# Side-chain changes in an antibody Fv against a DUF1737 domain-containing protein

The target, a DUF1737 domain-containing protein: MYTTPDDRPIYRLLTGKDDRAFCERVSEALVQGWRLYGSPAMTFDANEGCVKVAQAVVWHEADVLKG

The starting Fv, numbered sequentially along each chain: VH: EVQLVESGGGLVQPGGSLRLSCAASGFTIDLYTMNWVRQAPGKGLEWVGEIDDDPDNPTTHYAESVKGRFTISRDDSKNSLYLQMNSLKTEDTAVYYCARIKTWLSKSKRTIRIMDPWGQGTTVTVSS VL: DIVMTQTPLSLSVTPGQPASISCKSSQSLLRRGGYTFLNWVLQKPGQSPQRLIYEVSNRFSGVPDRFSGSGSGTDFTLKISRVEAEDVGVYYCMQLTRPPTFGQGTKLEIK

A model of the two together, with the target as the first chain:
């Protein structure tokens, strides 16, 4: 229904390991124009033996078009 | 600094296969639609295909001239883009570039959409 | 697909003289929200394409102000007010909807 001006979804769930690279990816998304939506979520991935994180982001509402 | 580097080009016979790689640095490819563009000797630029940034089920689109023969994939953990080329034809001879579609929100709250960066290209020659 | 047609395909210019390149699309590039995703790139001899102009008329940082873009709808123009030796190469317009498409290129040479 609503999209960015270049026809992308306005919602994205960023996921990764609980590490610096994930923080840098979230930071890159914020600079691009995404905004944080809600608190991060975390879970332990027993197969990889590490914590996985997720952060929802939404595109800035000032630049969202009804499709 | 952002950079794309292609590799895997070479000489191959018609009907053969080749896999190209594109390594990204200075940015994470999982936030961007990635493209392959080719340029036959002495000719202009031709879009080959794209893979979007959907984290679970990325959508691919291809030029009609390569559909069914070429497959684009991405490995976000290696920050890399791939082009699998099968059933190669002599008309597939070209320099192959990977390129990013960069989309961002300007200070004036307008979306800017560009194709940047481009890699240096890798040469594929399909010849008997 | 949107066909992009460039004229001329080749241009030979005396240094210091202006150059003008036309790019026409097979359908309007004007989108909802007033966007026109029309870009210009330059491919210098032996190099990959490099960015010049985005959204019709906006120069990228580092692009000299002798380059200007204009147009709307289906008709677009790239102008170089005074051609210099480093401007040689092939100029492409491209539109960045789906799929992206390119003009045939305009080769600029110094005579």
């Amino acid at each position: 229904m609503y999209t960015t001006p270049d026809d992308r979804p306005i919602y994205r769930l960023l996921t990764g390991k609980d590490d610096r690279a994930f923080c840098e990816r979230v930071s890159e998304a914020l600079v691009q124009g995404w905004r944080l939506y809600g608190s991060p979520a975390m879970t332990f991935d027993a197969n990889e033996g590490c914590v996985k994180v997720a952060q929802a982001v939404v595109w800035h509402e000032a630049d969202v078009l009804k499709g | 600094e952002v950079q794309l580097v292609e590799s895997g080009g070479g000489l191959v016979q018609p009907g053969g296969s080749l896999r190209l790689s594109c390594a990204a640095s200075g940015f994470t490819i999982d936030l961007y639609t990635m493209n392959w563009v080719r340029q036959a000797p002495g000719k202009g630029l031709e879009w080959v295909g794209e893979i979007d940034d959907d984290p679970d089920n990325p959508t691919t689109h291809y030029a009609e001239s390569v559909k069914g023969r070429f497959t684009i994939s991405r490995d976000d953990s290696k920050n890399s883009l791939y082009l699998q080329m099968n059933s190669l034809k002599t008309e597939d001879t070209a320099v192959y570039y990977c390129a990013r579609i960069k989309t961002w929100l300007s200070k004036s709250k307008r979306t800017i959409r560009i194709m940047d960066p481009w890699g240096q290209g890798t040469t594929v020659t399909v010849s008997s | 697909d949107i066909v992009m047609t460039q004229t001329p395909l080749s241009l030979s210019v005396t240094p210091g003289q202006p150059a003008s390149i036309s790019c026409k699309s097979s359908q309007s590039l004007l989108r909802r929200g007033g966007y026109t995703f029309l870009n210009w790139v330059l491919q210098k001899p032996g190099q990959s394409p490099q960015r010049l102009i985005y959204e019709v008329s906006n120069r990228f940082s580092g692009v000299p102000d002798r380059f200007s873009g204009s147009g709307s709808g289906t008709d677009f123009t790239l102008k170089i007010s005074r051609v210099e030796a480093e401007d040689v190469g092939v100029y492409y317009c491209m539109q960045l909807t789906r799929p992206p498409t390119f003009g045939q290129g305009t080769k600029l040479e110094i005579k």

All structures and shifts in binding were predicted by computation, and none was confirmed by measurement.

(1) The heavy-chain Leu31 to Ile mutant was compared with the starting design, the first reference. Its predicted binding was worse. Leucine had rested against target Glu28 and Ala29. Isoleucine branches nearer the backbone and may have fitted this helix less well, but the mutant could not be placed reliably.

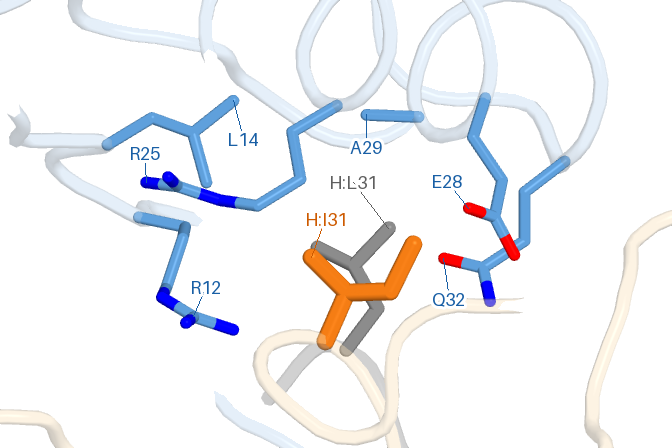
Heavy-chain Leu31 (gray) to Ile (orange), overlaid on the reference pose near target Glu28 and Ala29 (blue). In every panel, a dashed line is a polar contact in that particular model; only those that persist from model to model count as bonds in the text.

(2) Heavy-chain Thr111 to Leu with light-chain Arg31 to Tyr left predicted binding about as it was. The pose shifted, and Leu111 traded hydrogen bonds to target Asp63 for packing against target Trp59 and His60. Tyr31 lay against target Pro5 but lacked arginine's salt bridge to target Asp7. Gains and losses apparently balanced, and the reference stood.

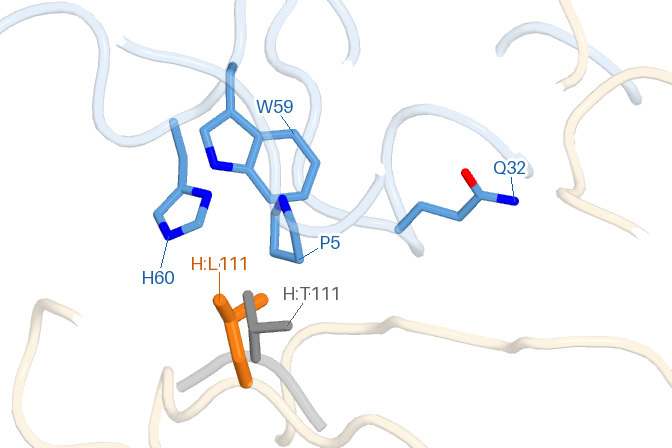
Heavy-chain Thr111 to Leu near target Trp59 and His60, with the reference overlaid on the new pose.

(3) With heavy-chain Tyr32 to Trp and light-chain Gly33 to Arg, association was predicted to be disfavored. Tyr32 had hydrogen-bonded to target Glu28, while Gly33 had only grazed target Leu65. Losing the hydroxyl may have mattered, but no dependable structure emerged to show this.

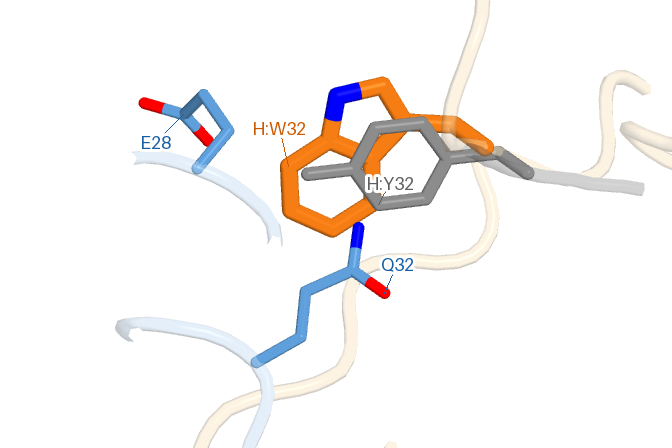
Heavy-chain Tyr32 to Trp beside target Glu28 and Gln32.

(4) For light-chain Tyr35 to Asp, computed affinity declined sharply. Tyrosine had contacted target Pro5 and hydrogen-bonded to target Asp63. The mutant's placement was uncertain, but a short carboxylate would plausibly forfeit that packing and repel the target's acid.

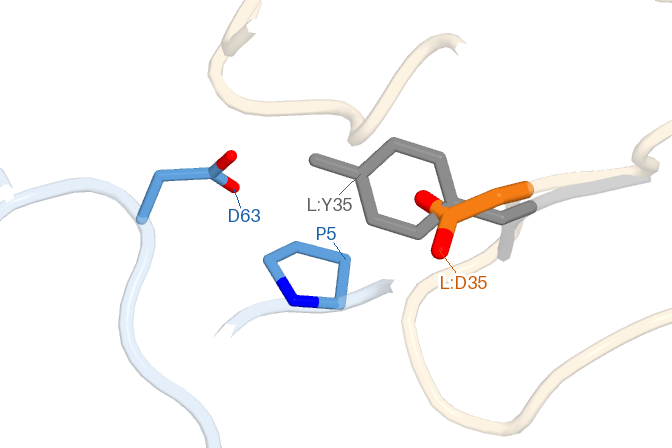
Light-chain Tyr35 to Asp, overlaid on the reference pose near target Pro5 and Asp63.

(5) The mutant combining heavy-chain Asp54 to Glu and Leu105 to Arg was predicted to bind better, and became the reference. Arg105 kept leucine's backbone hydrogen bond to target Gln32 and its packing against target His60. It added a salt bridge to target Asp63, which lost hydrogen bonds to other binder residues. Position 54 made no lasting contact before or after, but neither change was tested alone.

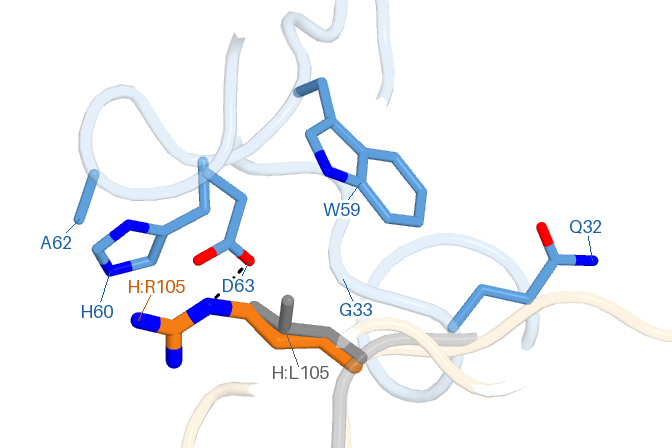
Heavy-chain Leu105 to Arg among target Gln32, His60 and Asp63.

(6) Heavy-chain Thr28 to Arg and Pro55 to Ser strengthened predicted binding, and both were kept. In a shifted pose, Arg28 gave up threonine's hydrogen bonds to target Glu28, bonded to the backbone of target Ala21 and paired with target Glu24, despite the nearby positive charge of target Arg25. Proline had scarcely reached target Arg12, whereas serine, able to donate hydrogen bonds, engaged target Thr15.

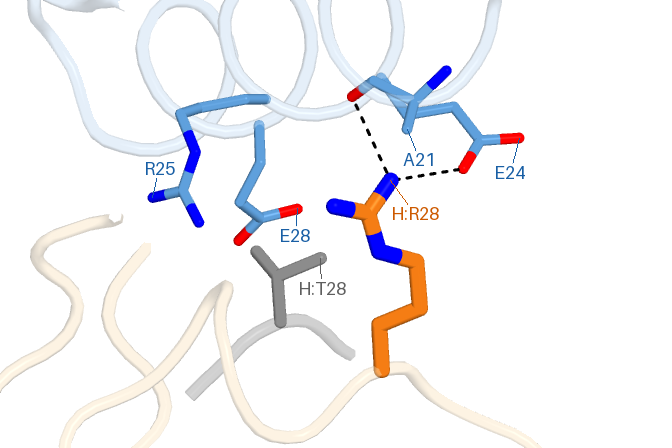
Heavy-chain Thr28 to Arg beside target Ala21, Glu24, Arg25 and Glu28.

(7) With heavy-chain Thr33 to Phe, modelled association was favored, and this mutant became the reference. Threonine had only brushed target Arg8, whereas the ring packed against both it and target Asp6, probably filling unused space. Heavy-chain Glu54 gained salt bridges to target Arg8 and Arg12, although the light chain lost some contact with target Pro5.

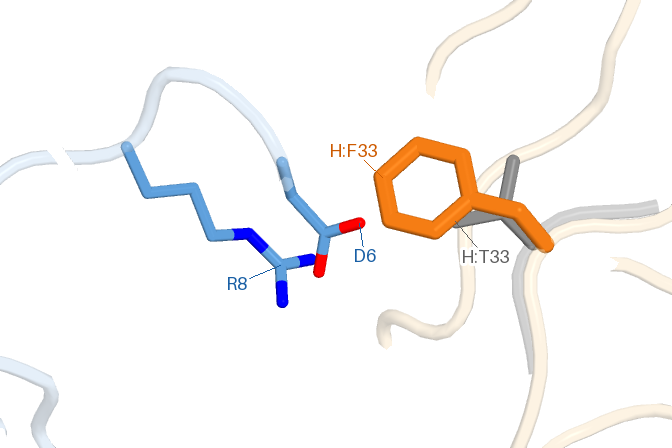
Heavy-chain Thr33 to Phe beside target Asp6 and Arg8.

(8) For heavy-chain Phe33 to Arg with Thr111 to Tyr, predicted affinity fell steeply. Arg33 replaced the ring's packing with a salt bridge to target Asp6, and Tyr111 added contact with target Trp59. Heavy-chain Glu54 lost its bridge to target Arg8. A cation may have suited that arginine's neighborhood poorly, though either change could have been responsible.

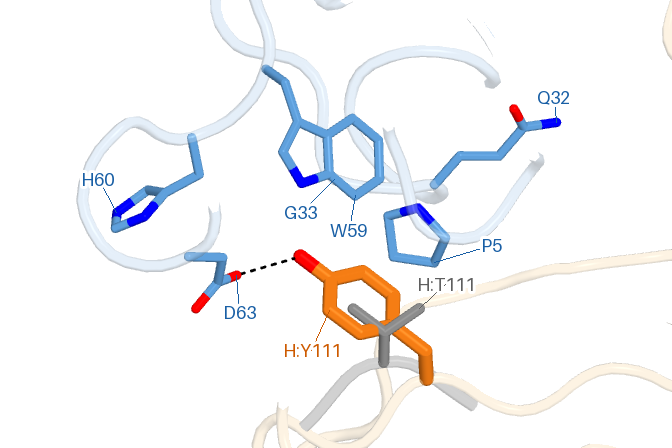
Heavy-chain Thr111 to Tyr near target Pro5 and Trp59.

(9) Heavy-chain Trp104 to Phe with light-chain Arg31 to Tyr was set against the reference. Its computed binding was about equivalent. The smaller Phe104 loosened contact with target Val31. Tyr31 exchanged the salt bridge to target Asp7 for packing against target Thr4 and Pro5, and light-chain Arg98 took over the bridge, perhaps compensating. Neither change was kept.

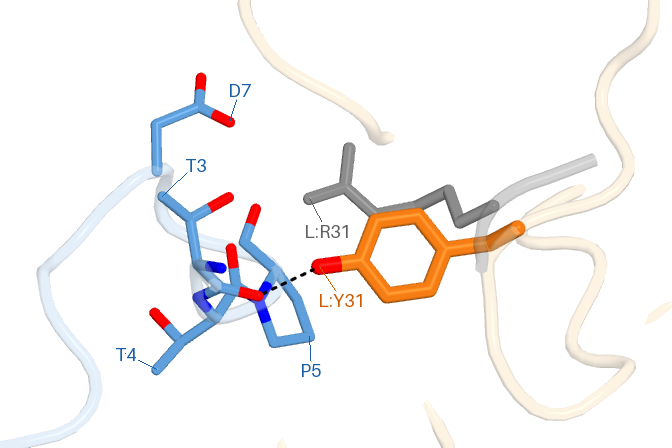
Light-chain Arg31 to Tyr along target Thr3, Thr4, Pro5 and Asp7.

(10) Heavy-chain Thr103 to Ser and light-chain Arg32 to Asn left modelled binding essentially unchanged, and were not adopted. Ser103 no longer rested on target Pro5, nor Asn32 on target Tyr2, suggesting that these contacts had contributed little.

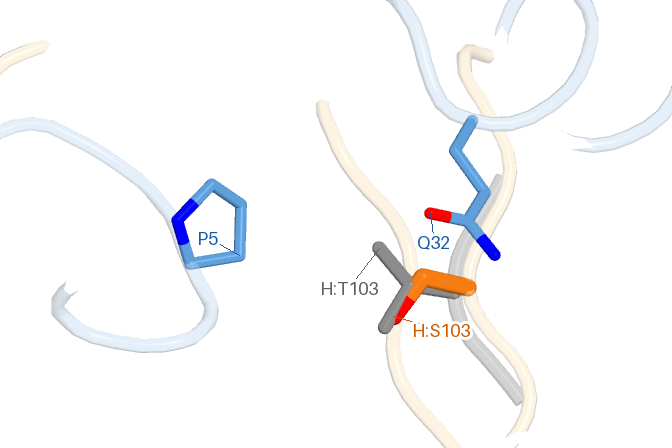
Heavy-chain Thr103 to Ser near target Pro5 and Gln32.

(11) With heavy-chain Asp30 to Thr and Asp53 to Glu, predicted association was strongly disfavored. Thr30 offered target Arg25 a hydrogen bond in place of a salt bridge. Glu53 kept the bridges to target Arg8 and Arg12, but heavy-chain Arg28 lost its hold on target Ala21. The missing charge, the longer acid or both may have upset this network.

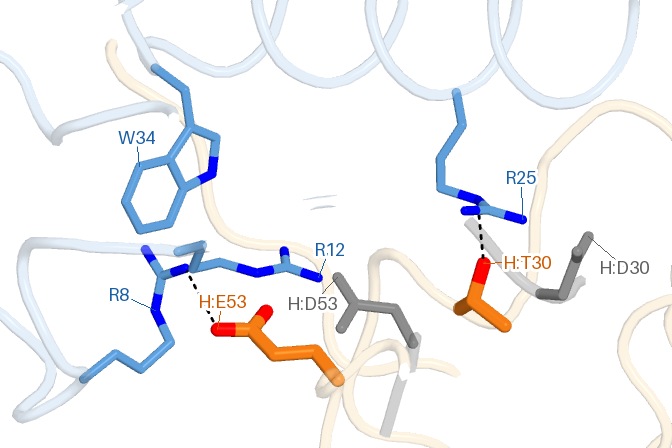
Heavy-chain Asp30 to Thr and Asp53 to Glu among target Arg8, Arg12 and Arg25.

(12) For heavy-chain Arg28 to Gly with Tyr32 to Asp, computed affinity dropped greatly. The pose moved, and glycine surrendered the contacts with target Ala21 and Glu24. Asp32 hydrogen-bonded to target Gln32 but lost tyrosine's grip on target Glu28. Removing a cation and adding an anion probably suited this glutamate-bearing helix poorly.

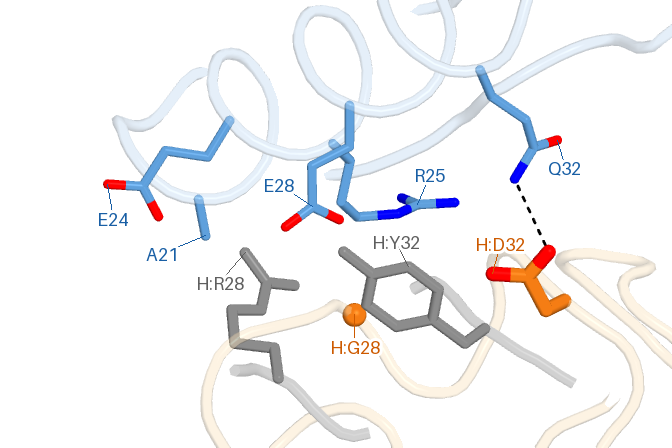
Heavy-chain Arg28 to Gly and Tyr32 to Asp along target Ala21, Glu24, Glu28 and Gln32.

(13) The mutant with heavy-chain Leu31 to Met and light-chain Gly33 to Asn was predicted to bind worse. Met31 extended leucine's packing to target Ala29, and Asn33 reached target Leu65. These gains did not explain the result, but the pose also shifted, parting heavy-chain Phe33 from target Asp6.

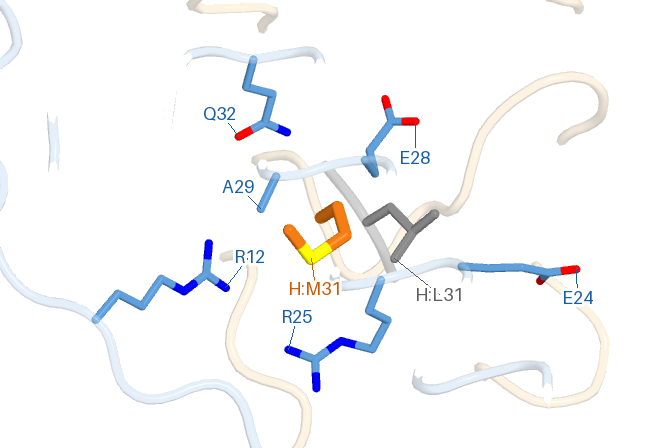
Heavy-chain Leu31 to Met beside target Arg25, Glu28 and Ala29.

(14) Heavy-chain Leu31 to Glu and Trp104 to His greatly weakened predicted binding. Glu31 packed where leucine had, but brought a like charge close to target Glu28, while His104 hardly reached target Val31. Repulsion and lost packing may both have contributed. In the altered pose, heavy-chain Arg28 also lost its bridge to target Glu24.

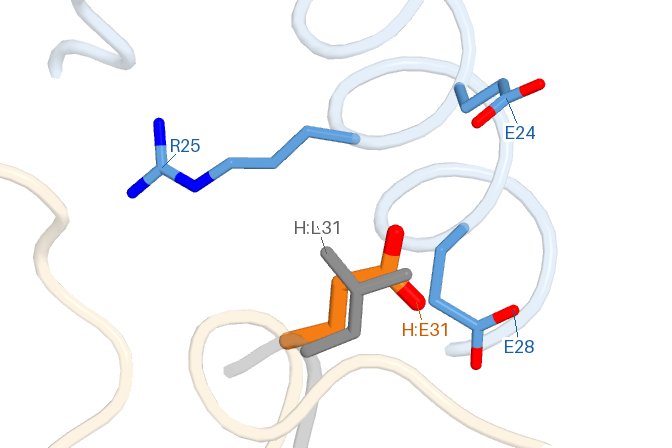
Heavy-chain Leu31 to Glu beside target Glu24, Arg25 and Glu28.

(15) With heavy-chain Tyr32 to Trp and light-chain Gly33 to Glu, computed association was disfavored. Tryptophan lay against target Glu28 and Gln32 without tyrosine's hydrogen bond, and Glu33 only skimmed target Thr3. Together with mutant 3, this suggested a role for the hydroxyl, although both mutants also replaced the glycine.

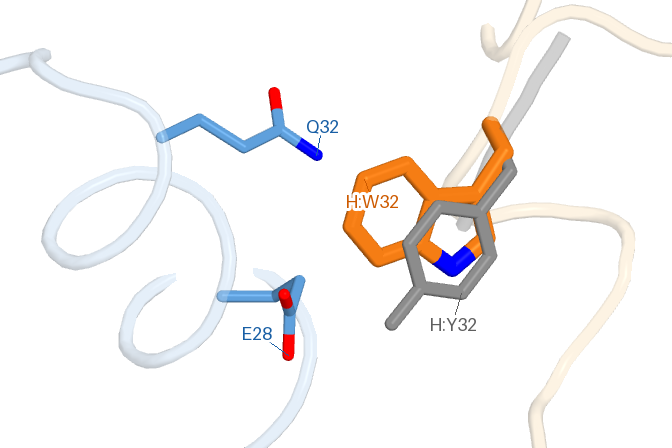
Heavy-chain Tyr32 to Trp near target Glu28 and Gln32.

(16) For heavy-chain Ser55 to Glu with Arg105 to Trp, predicted affinity held about steady, and the reference remained. Glu55 still bonded to target Thr15. Trp105 preserved the backbone bond, by now to target Val31, and the packing against target Gly33 and His60. Arginine's charge, which in the reference lay near target Arg35 and no longer paired with target Asp63, seemed dispensable.

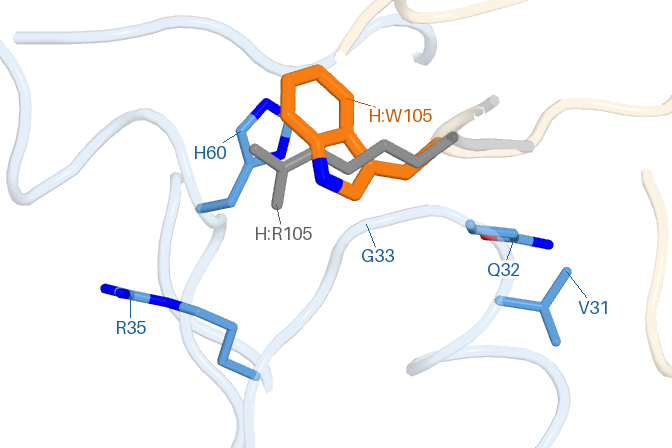
Heavy-chain Arg105 to Trp among target Val31, Gly33, Arg35 and His60.

(17) Heavy-chain Arg28 to Thr and Arg105 to Leu restored two starting residues. Modelled binding was far worse. As the pose shifted, Thr28 returned to target Glu28, abandoning target Ala21 and Glu24, and the backbone bond of Leu105 moved from target Val31 to Gln32. At least one arginine therefore appeared to help set the binder's position.

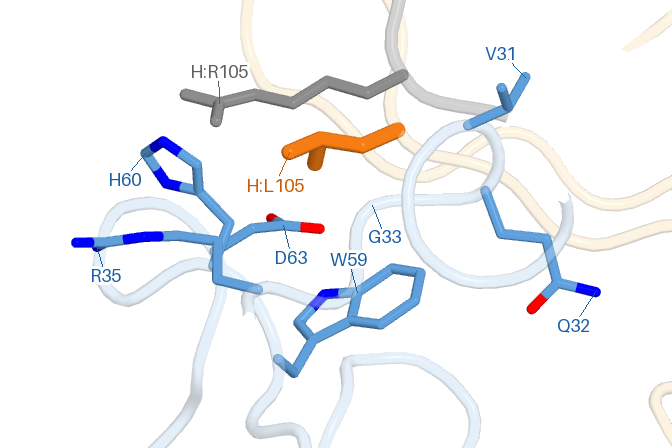
Heavy-chain Arg105 to Leu among target Val31, Gln32, His60 and Asp63.

(18) Heavy-chain Asp30 to Thr with light-chain Tyr35 to Arg weakened predicted binding. Light-chain Arg35 formed a salt bridge to target Glu61, which tyrosine had only grazed, but Thr30 lost the bridge to target Arg25. As in mutant 11, heavy-chain Arg28 lost its bond to target Ala21, hinting that Asp30 supported this region.

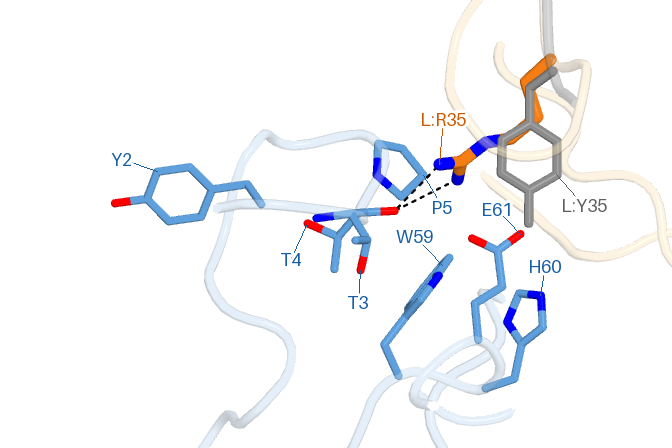
Light-chain Tyr35 to Arg near target Thr3, Trp59 and Glu61.

The best design was mutant 7, predicted to bind far better than the start. It carried heavy-chain Thr28 to Arg, Thr33 to Phe, Asp54 to Glu, Pro55 to Ser and Leu105 to Arg.

Its sequence: VH: EVQLVESGGGLVQPGGSLRLSCAASGFRIDLYFMNWVRQAPGKGLEWVGEIDDESDNPTTHYAESVKGRFTISRDDSKNSLYLQMNSLKTEDTAVYYCARIKTWRSKSKRTIRIMDPWGQGTTVTVSS VL: DIVMTQTPLSLSVTPGQPASISCKSSQSLLRRGGYTFLNWVLQKPGQSPQRLIYEVSNRFSGVPDRFSGSGSGTDFTLKISRVEAEDVGVYYCMQLTRPPTFGQGTKLEIK

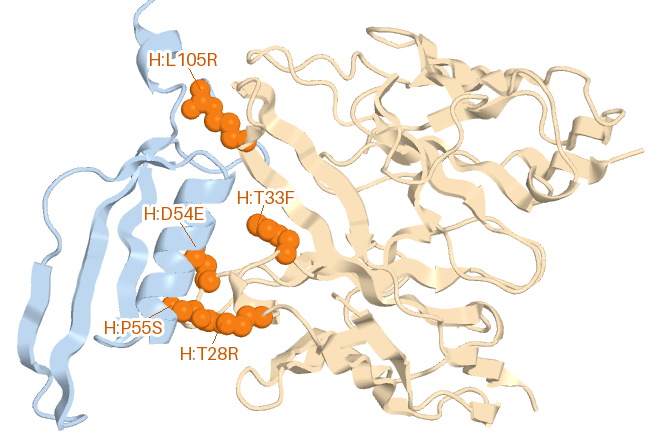
The final complex, with the target pale blue, the binder pale orange and the changed side chains as orange spheres.

The predictions favored a binder that matched the target's charges patch by patch. Heavy-chain acids at 30, 53 and 54 met target Arg25, Arg8 and Arg12, while heavy-chain Arg28 and Arg113 paired with target Glu24 and Asp6. Packing came from heavy-chain Leu31 and Tyr32 on the helix around target Glu28, and from heavy-chain Phe33, the only gain traced to a single change, against target Asp6 and Arg8. Heavy-chain position 55 suited a hydrogen-bonding partner for target Thr15, and position 105 a large side chain against target His60. Light-chain positions 31 and 32 appeared more tolerant.

The predictions disfavored mutants that placed acids at heavy-chain 31 or 32 or light-chain 35, removed the charge at heavy-chain 28 or 30, or replaced heavy-chain Leu31, Tyr32 or Phe33 or light-chain Gly33, although most of this evidence came from paired changes. An added contact often failed to repay the loss of an established one.